The starting design is a helical minibinder of 63 residues, and its target is a DUF4168 domain-containing protein from Planctomycetota.

Target sequence: MRNNTQSNAMAWWIVAAMLCSVTIGCGRPQASSSENQQLIGSLRTAISARNAQWLEENAKVVEQRRKAGKMDEAEYEEFQAIITMAKEGRWEAAEREVIKFLKAQRPTPEQIERTSKHQR

Starting design: SEIEEMFEEIMERAKDEEKRKMFIDFAKAFMKYAKKLSPEEQEEELLDFLSFMLLILDAEESQ

The predicted pose of the binder on its target:
């Protein structure tokens, strides 16, 4: 029975997935390590403070971690896009993008529980 | 505590005068920024800040 074959169902799922991926824009990369996740926070702080020296040191760490094989291509490109924006003096745009990058990182249940423990 | 351990490690490894001046400058900038944060946010942001200092030191050793 070709009418309900895999190819028809696959085609609809592929089209839907492509449209959702393109239109929703939820494809922000996940940091590949806790160190890289914390680096997003440091970059956000440098941009919020509009501190050019701090920004440059973040850029150096990003390059070193990429060179050392400790940063995936997707996350590296996101870091670079944000850093480039900030270096061009587009601080407000860079701040919006780094906040989106930071918020796309999923906290673990342990991180949620750790926040509760800080209420002592 | 983890923060105290990280701070001690940074101070032990950051013996170069130029590096220590840079870290002090960043610490001053962080303190000014952190004044507007809640105590919980201050702790989270401080962890990120100290981690970044350690990453700078790691990057220097890798070269």
């Amino acid at each position: 029975m070709r009418n309900n074959t895999q190819s028809n169902a696959m085609a609809w799922w592929i089209v839907a997935a492509m449209l959702c991926s393109v239109t929703i824009g939820c494809g922000r990369p996940q940091a590949s390590s806790s160190e890289n996740q914390q680096l997003i926070g440091s970059l956000r702080t440098a941009i919020s403070a509009r501190n050019a020296q701090w920004l440059e040191e973040n850029a150096k760490v990003v390059e070193q971690r990429r060179k050392a094989g400790k940063m995936d291509e997707a996350e590296y490109e996101e870091f670079q896009a944000i850093i480039t924006m900030a270096k061009e003096g587009r601080w407000e745009a860079a701040e919006r993008e780094v906040i989106k990058f930071l918020k796309a990182q999923r906290p673990t249940p342990e991180q949620i529980e750790r926040t509760s423990k800080h209420q002592r | 505590s983890e923060i105290e351990e990280m701070f001690e490690e940074i101070m032990e490894r950051a013996k170069d005068e130029e590096k220590r001046k840079m870290f002090i400058d960043f610490a001053k900038a962080f303190m000014k920024y952190a004044k507007k944060l809640s105590p919980e946010e201050q702790e989270e942001e401080l962890l990120d800040f100290l981690s970044f200092m350690l990453l700078i030191l790691d990057a220097e050793e890798s070269q």

The binder's second helix sets Phe26, Ala29 and Phe30 against target Trp54, with Met22 and Tyr33 on either side. Its third helix runs along target Gln38 to Thr45 and also reaches Trp54 to Arg65. All structures here are computed, and the effect of each substitution is deduced from how a model rates the interface, not from measurement. Substitutions are made in the binder, and each mutant is compared with the parent, the best design so far.

## Mutant 1

Changing Phe52 to Ile greatly reduces predicted binding. The ring, on the third helix, spans target Leu39, Ser42, Trp54, Glu57, Asn58 and Val61, whereas the mutant cannot be placed reliably. A short, β-branched side chain may fit this space poorly.

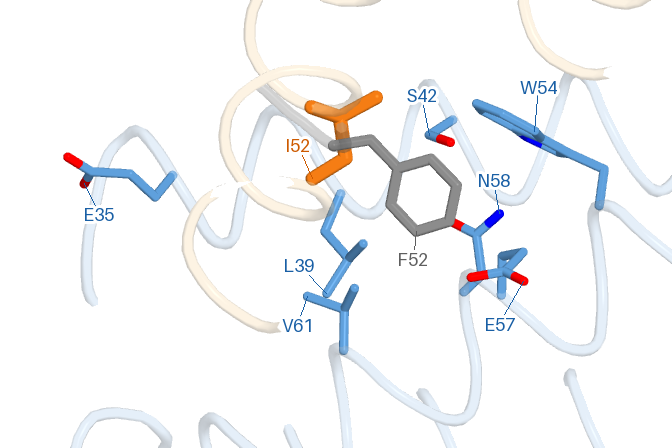
Phe52 to Ile near target Ser42, Trp54 and Val61, with the old side chain gray, the new one orange and target residues blue. Here and below, any dashes link polar atoms that lie close in one sampled model; a bond that most other predictions lack is treated as absent in the text.

## Mutant 2

With Leu55 to Tyr, the binder is far less likely to bind, by the model. One turn beyond Phe52, the leucine lies against target Glu35, Leu39, Val61 and Arg65. No dependable pose remains, perhaps because a rigid phenol cannot fit there.

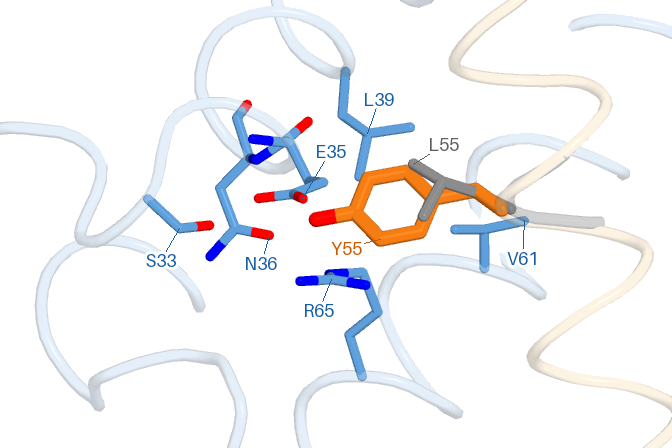
Leu55 to Tyr, laid onto the parent's pose, near target Glu35, Leu39, Val61 and Arg65.

## Mutant 3

The modelled interface deteriorates on changing Ala59 to Ser. Alanine, late in the third helix, rests on target Gln64. Serine only grazes Gln64 and Val61, and binder Asp48 loses target Gln38. Serine's polarity or lower helix propensity may be responsible.

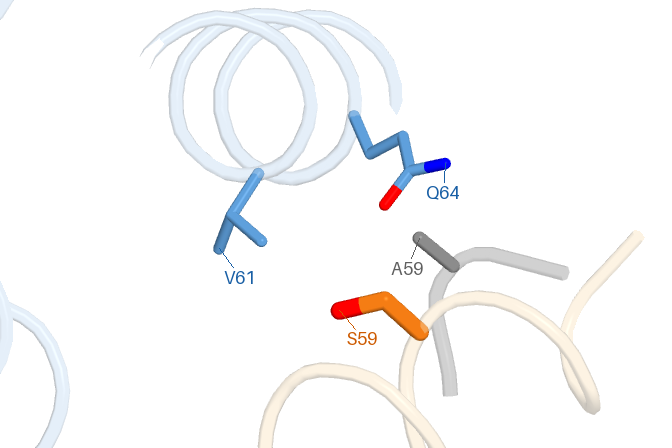
Ala59 to Ser beside target Val61 and Gln64.

## Mutant 4

Changing Glu45 to Leu improves predicted binding. This third-helix position trades a hydrogen bond to target Thr45 for contact with target Gly41, while binder Tyr33 gains a hydrogen bond to target Arg44. Glycine leaves a helix surface exposed, which a nonpolar side chain may cover better than a carboxylate. This mutant becomes the parent.

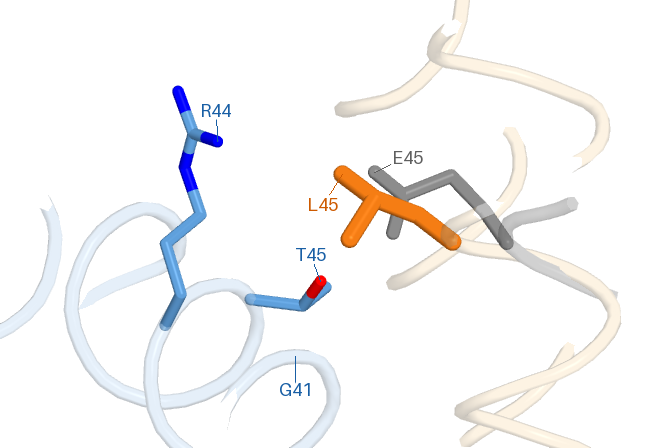
Glu45 to Leu near target Gly41, Arg44 and Thr45.

## Mutant 5

Glu2 to Phe leaves predicted binding essentially unchanged. Neither side chain at this first-helix position makes steady contact with the target, and the substitution is not kept.

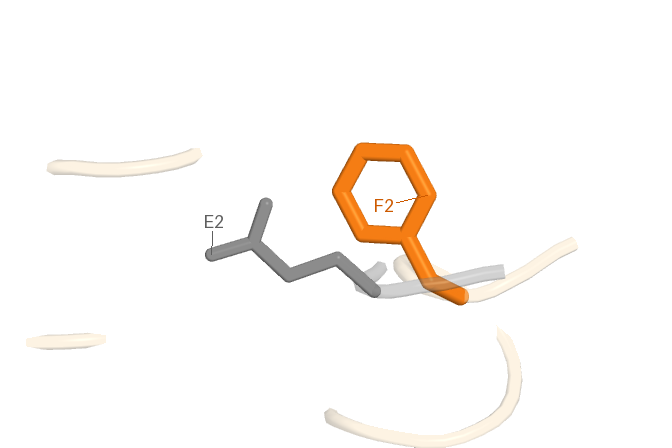
Glu2 to Phe, with the parent laid onto the new pose and no target residue close enough to draw.

## Mutant 6

Predicted binding is sharply reduced by Leu55 to Asn. The parent's leucine meets target Glu35, Val61 and Arg65, but the mutant's placement is uncertain. Together with the tyrosine result, this suggests a need for a medium-sized aliphatic side chain.

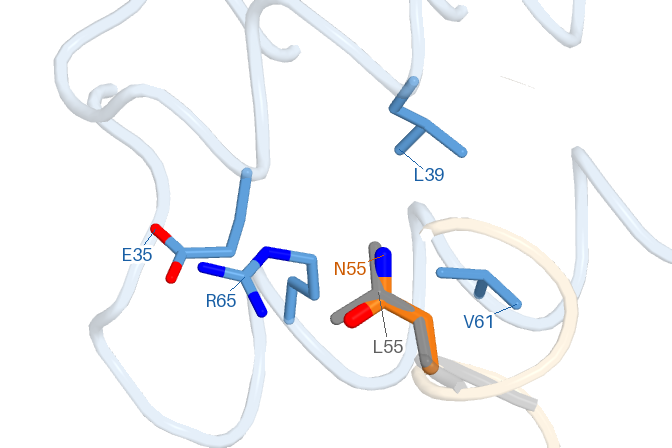
Leu55 to Asn near target Glu35, Leu39, Val61 and Arg65.

## Mutant 7

On changing Phe26 to Asn, the modelled interface deteriorates severely. The ring extends from the second helix over target Gln53, Trp54 and Glu57, and without it the model finds no convincing arrangement. A small amide probably cannot replace that broad nonpolar surface.

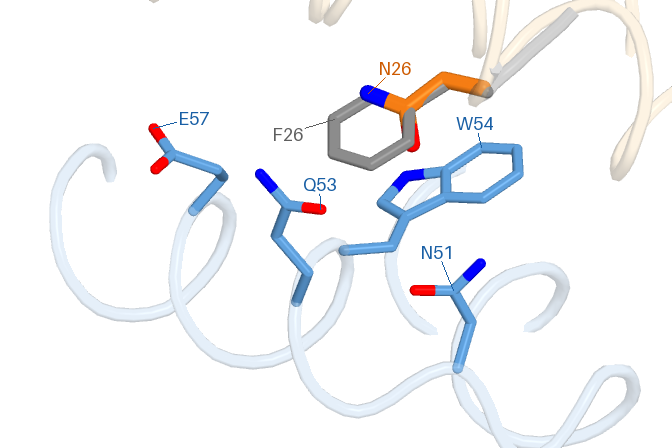
Phe26 to Asn, laid onto the parent's pose, near target Gln53, Trp54 and Glu57.

## Mutant 8

Combining Phe26 to Ser with Asp48 to Gly reduces predicted binding. Ser26 retains only target Trp54. On the third helix, Asp48 lies against target Gln38 and Gly41, whereas glycine just brushes Gly41, Ser42 and Thr45.

The binder shifts, so that its Leu45 gains contact and a backbone hydrogen bond with target Thr45, and its Leu55 reaches target Leu39. On the second helix, Met22 loses target Glu57, Ala29 loses target Trp54, and Tyr33 loses its bond to target Arg44. This mutant alone cannot separate the two substitutions' effects.

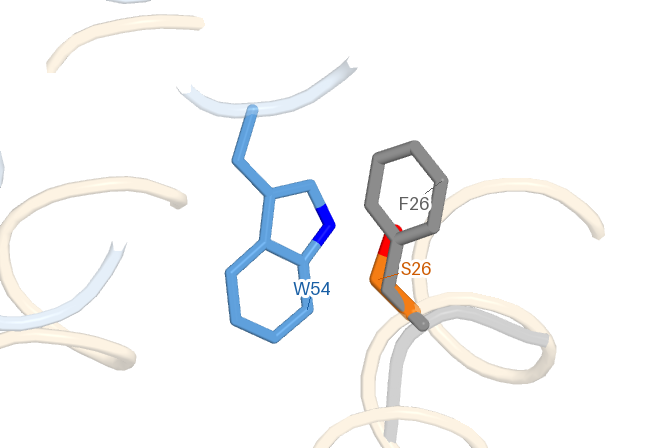
Phe26 to Ser beside target Trp54, with the parent laid onto the new pose.

## Mutant 9

A binder carrying Leu45 to Val and Ser62 to Tyr is less likely to bind, by the model. Valine gives up leucine's contact with target Gly41 and only skims target Thr45. Near the binder's C-terminus, Tyr62 reaches target Gln64 and Ala68, where serine has no steady partner. Valine may be too short, but neither substitution is tested alone.

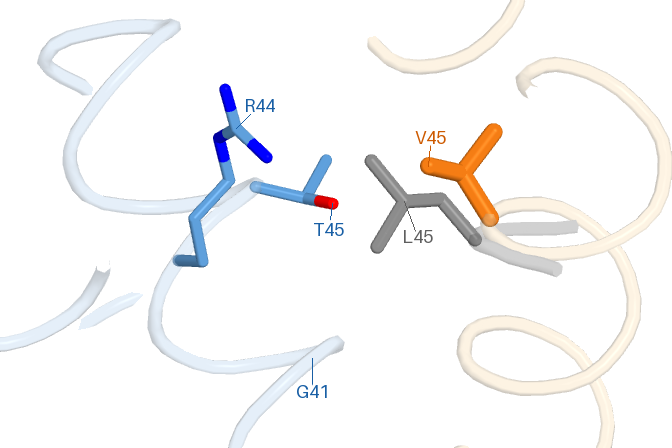
Leu45 to Val near target Gly41, Arg44 and Thr45.

## Mutant 10

Ala29 to Arg greatly reduces predicted binding. Alanine's methyl group sits against target Trp54, and the mutant has no well-defined pose. There is probably too little room between the second helix and the indole for a long, charged side chain.

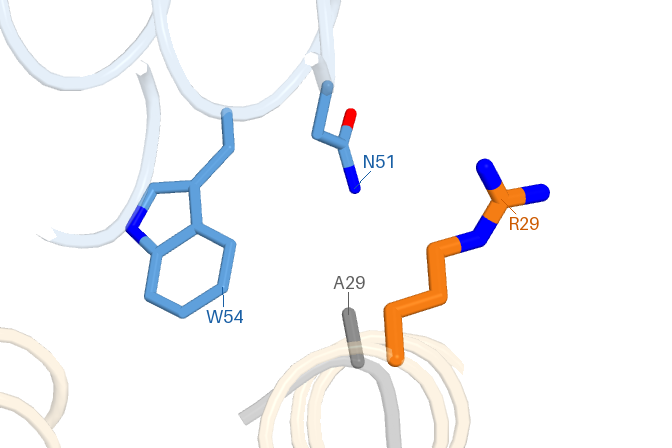
Ala29 to Arg near target Asn51 and Trp54.

## Mutant 11

With Ala29 to Lys and Phe30 to Tyr together, the modelled interface deteriorates drastically. Both parent residues touch target Trp54, and Phe30 also meets target Thr45. The mutant cannot be positioned with confidence. Lysine may crowd the site as arginine seems to, although the added hydroxyl could also contribute.

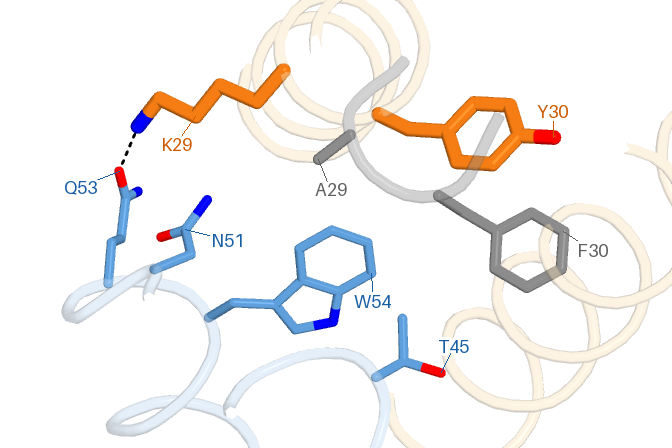
Ala29 to Lys and Phe30 to Tyr near target Thr45, Asn51 and Trp54.

## Mutant 12

Changing Phe49 to Tyr makes the binder much less likely to bind, by the model. Phe49 meets target Trp54 from the third helix, and adding a hydroxyl leaves no reliable complex. The site may tolerate neither extra length nor a buried polar group.

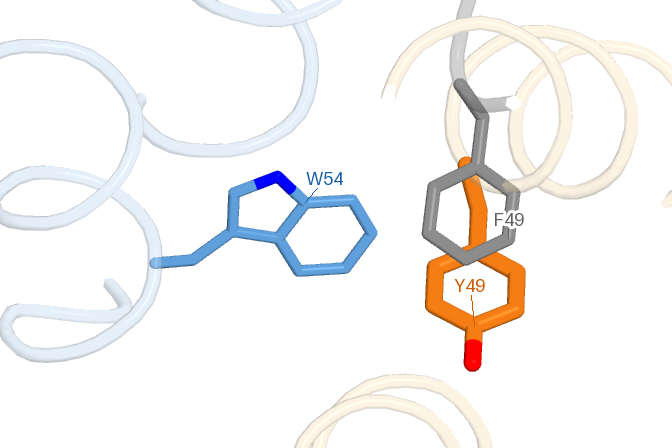
Phe49 to Tyr beside target Trp54.

## Mutant 13

Predicted binding is reduced when Asp48 is changed to Gln. Glutamine keeps the contact with target Gly41 but not Gln38, and binder Leu55 loses target Val61. The longer side chain may fit less well between the helices.

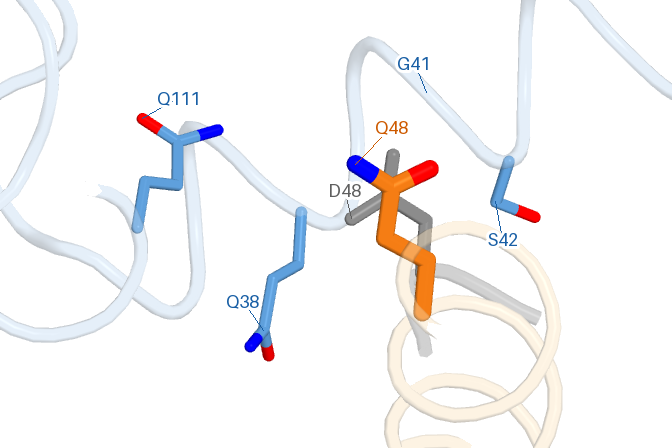
Asp48 to Gln near target Gln38, Gly41 and Ser42.

## Mutant 14

Phe26 to Ser, now alone, severely reduces predicted binding. As with asparagine, removing the ring from target Gln53, Trp54 and Glu57 leaves the pose unresolved. The same substitution costs less in mutant 8, which suggests that Gly48 partly compensates there.

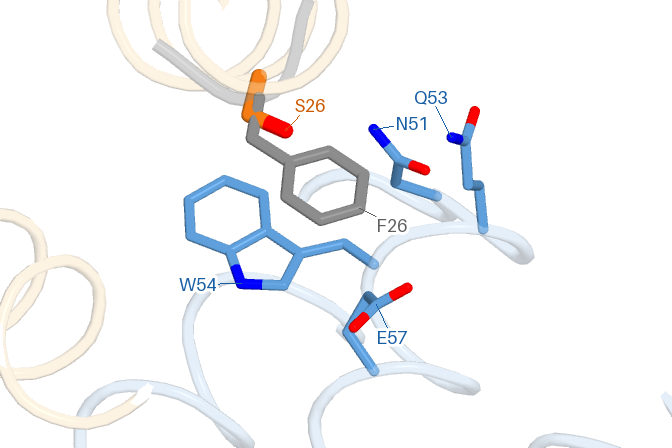
Phe26 to Ser near target Gln53, Trp54 and Glu57.

## Mutant 15

The modelled interface improves with Phe49 to Leu. Both side chains touch target Trp54, so the contacts do not explain the gain. Given the tyrosine result, a smaller, wholly nonpolar residue may simply fit better. This mutant becomes the parent, carrying Leu45 and Leu49.

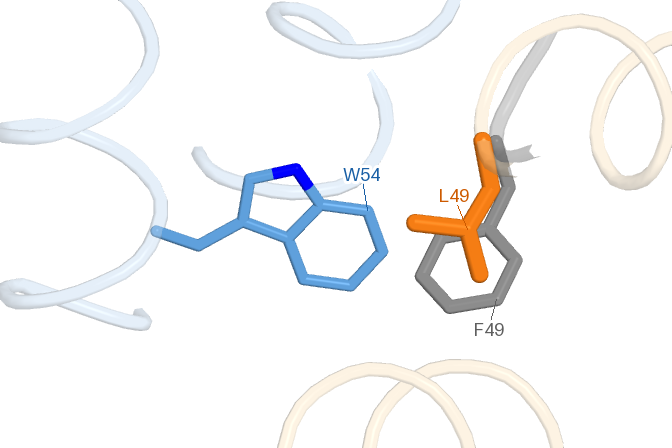
Phe49 to Leu beside target Trp54.

## Mutant 16

With Asp48 to Gly and Phe52 to Met, the binder is more likely to bind, by the model. Glycine again exchanges contact with target Gln38 and Gly41 for a light touch on Gly41, Ser42 and Thr45. Methionine keeps only target Ser42 and Trp54 from the ring's partners.

The pose shifts, bringing binder Tyr33 onto target Ala49, while binder Leu45 gains target Arg44 and a backbone hydrogen bond to target Thr45. Binder Met22 and Phe26 leave target Gln53, and Phe26 also leaves target Glu57. The hydrogen bond appears in both Gly48 mutants, so glycine may let the third helix settle closer, with flexible, unbranched methionine adapting to it. Neither substitution can be credited alone, and both are kept.

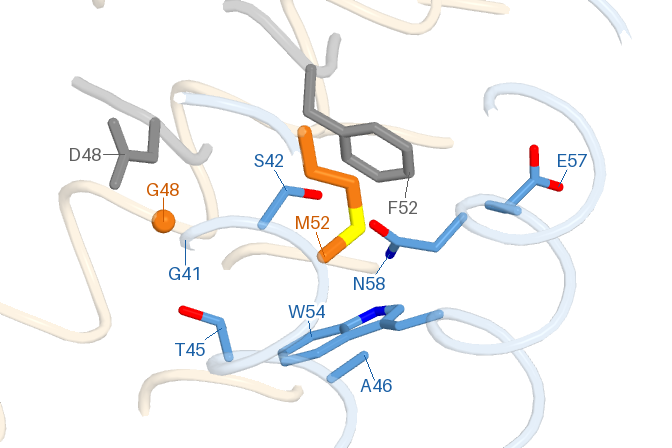
Phe52 to Met and Asp48 to Gly near target Gly41, Ser42, Thr45 and Trp54.

## The resulting design

Mutant 16 is the best overall, combining Glu45 to Leu, Asp48 to Gly, Phe49 to Leu and Phe52 to Met. Its interface is confidently modelled, and predicted binding is greatly improved over the start.

Final design: SEIEEMFEEIMERAKDEEKRKMFIDFAKAFMKYAKKLSPEEQEELLLGLLSMMLLILDAEESQ

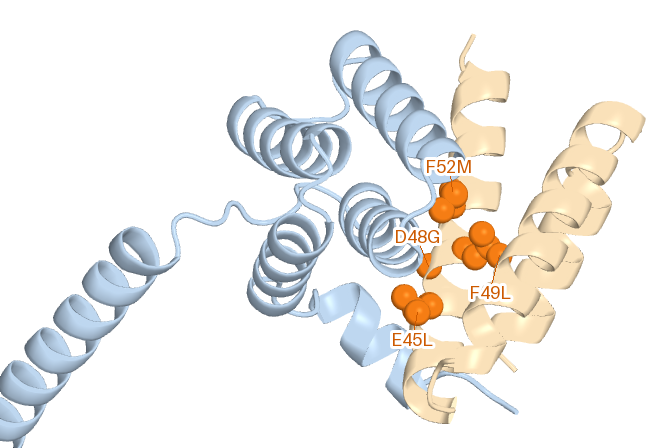
The whole final complex, with the target pale blue, the binder pale orange and side chains that differ from the start as orange spheres.

The predictions favor a nonpolar enclosure around target Trp54, formed by binder positions 26, 29, 30, 49 and 52. This means a large hydrophobic ring at 26, a small alanine at 29 and leucine in preference to an aromatic at 49. Phe30 is retained but never varied alone. Position 52 accepts phenylalanine, or methionine alongside Gly48.

Along the target helix from Glu35 to Ala49, the predictions favor leucine at binder positions 45 and 55 and, at least with Met52, glycine at 48. Binder Glu44 adds a modelled salt bridge to target Arg44, and binder Ala59 rests on target Gln64. They disfavor small polar residues at 26, 55 and 59, long charged ones at 29, tyrosine at 49 or 55, glutamine at 48 and isoleucine at 52.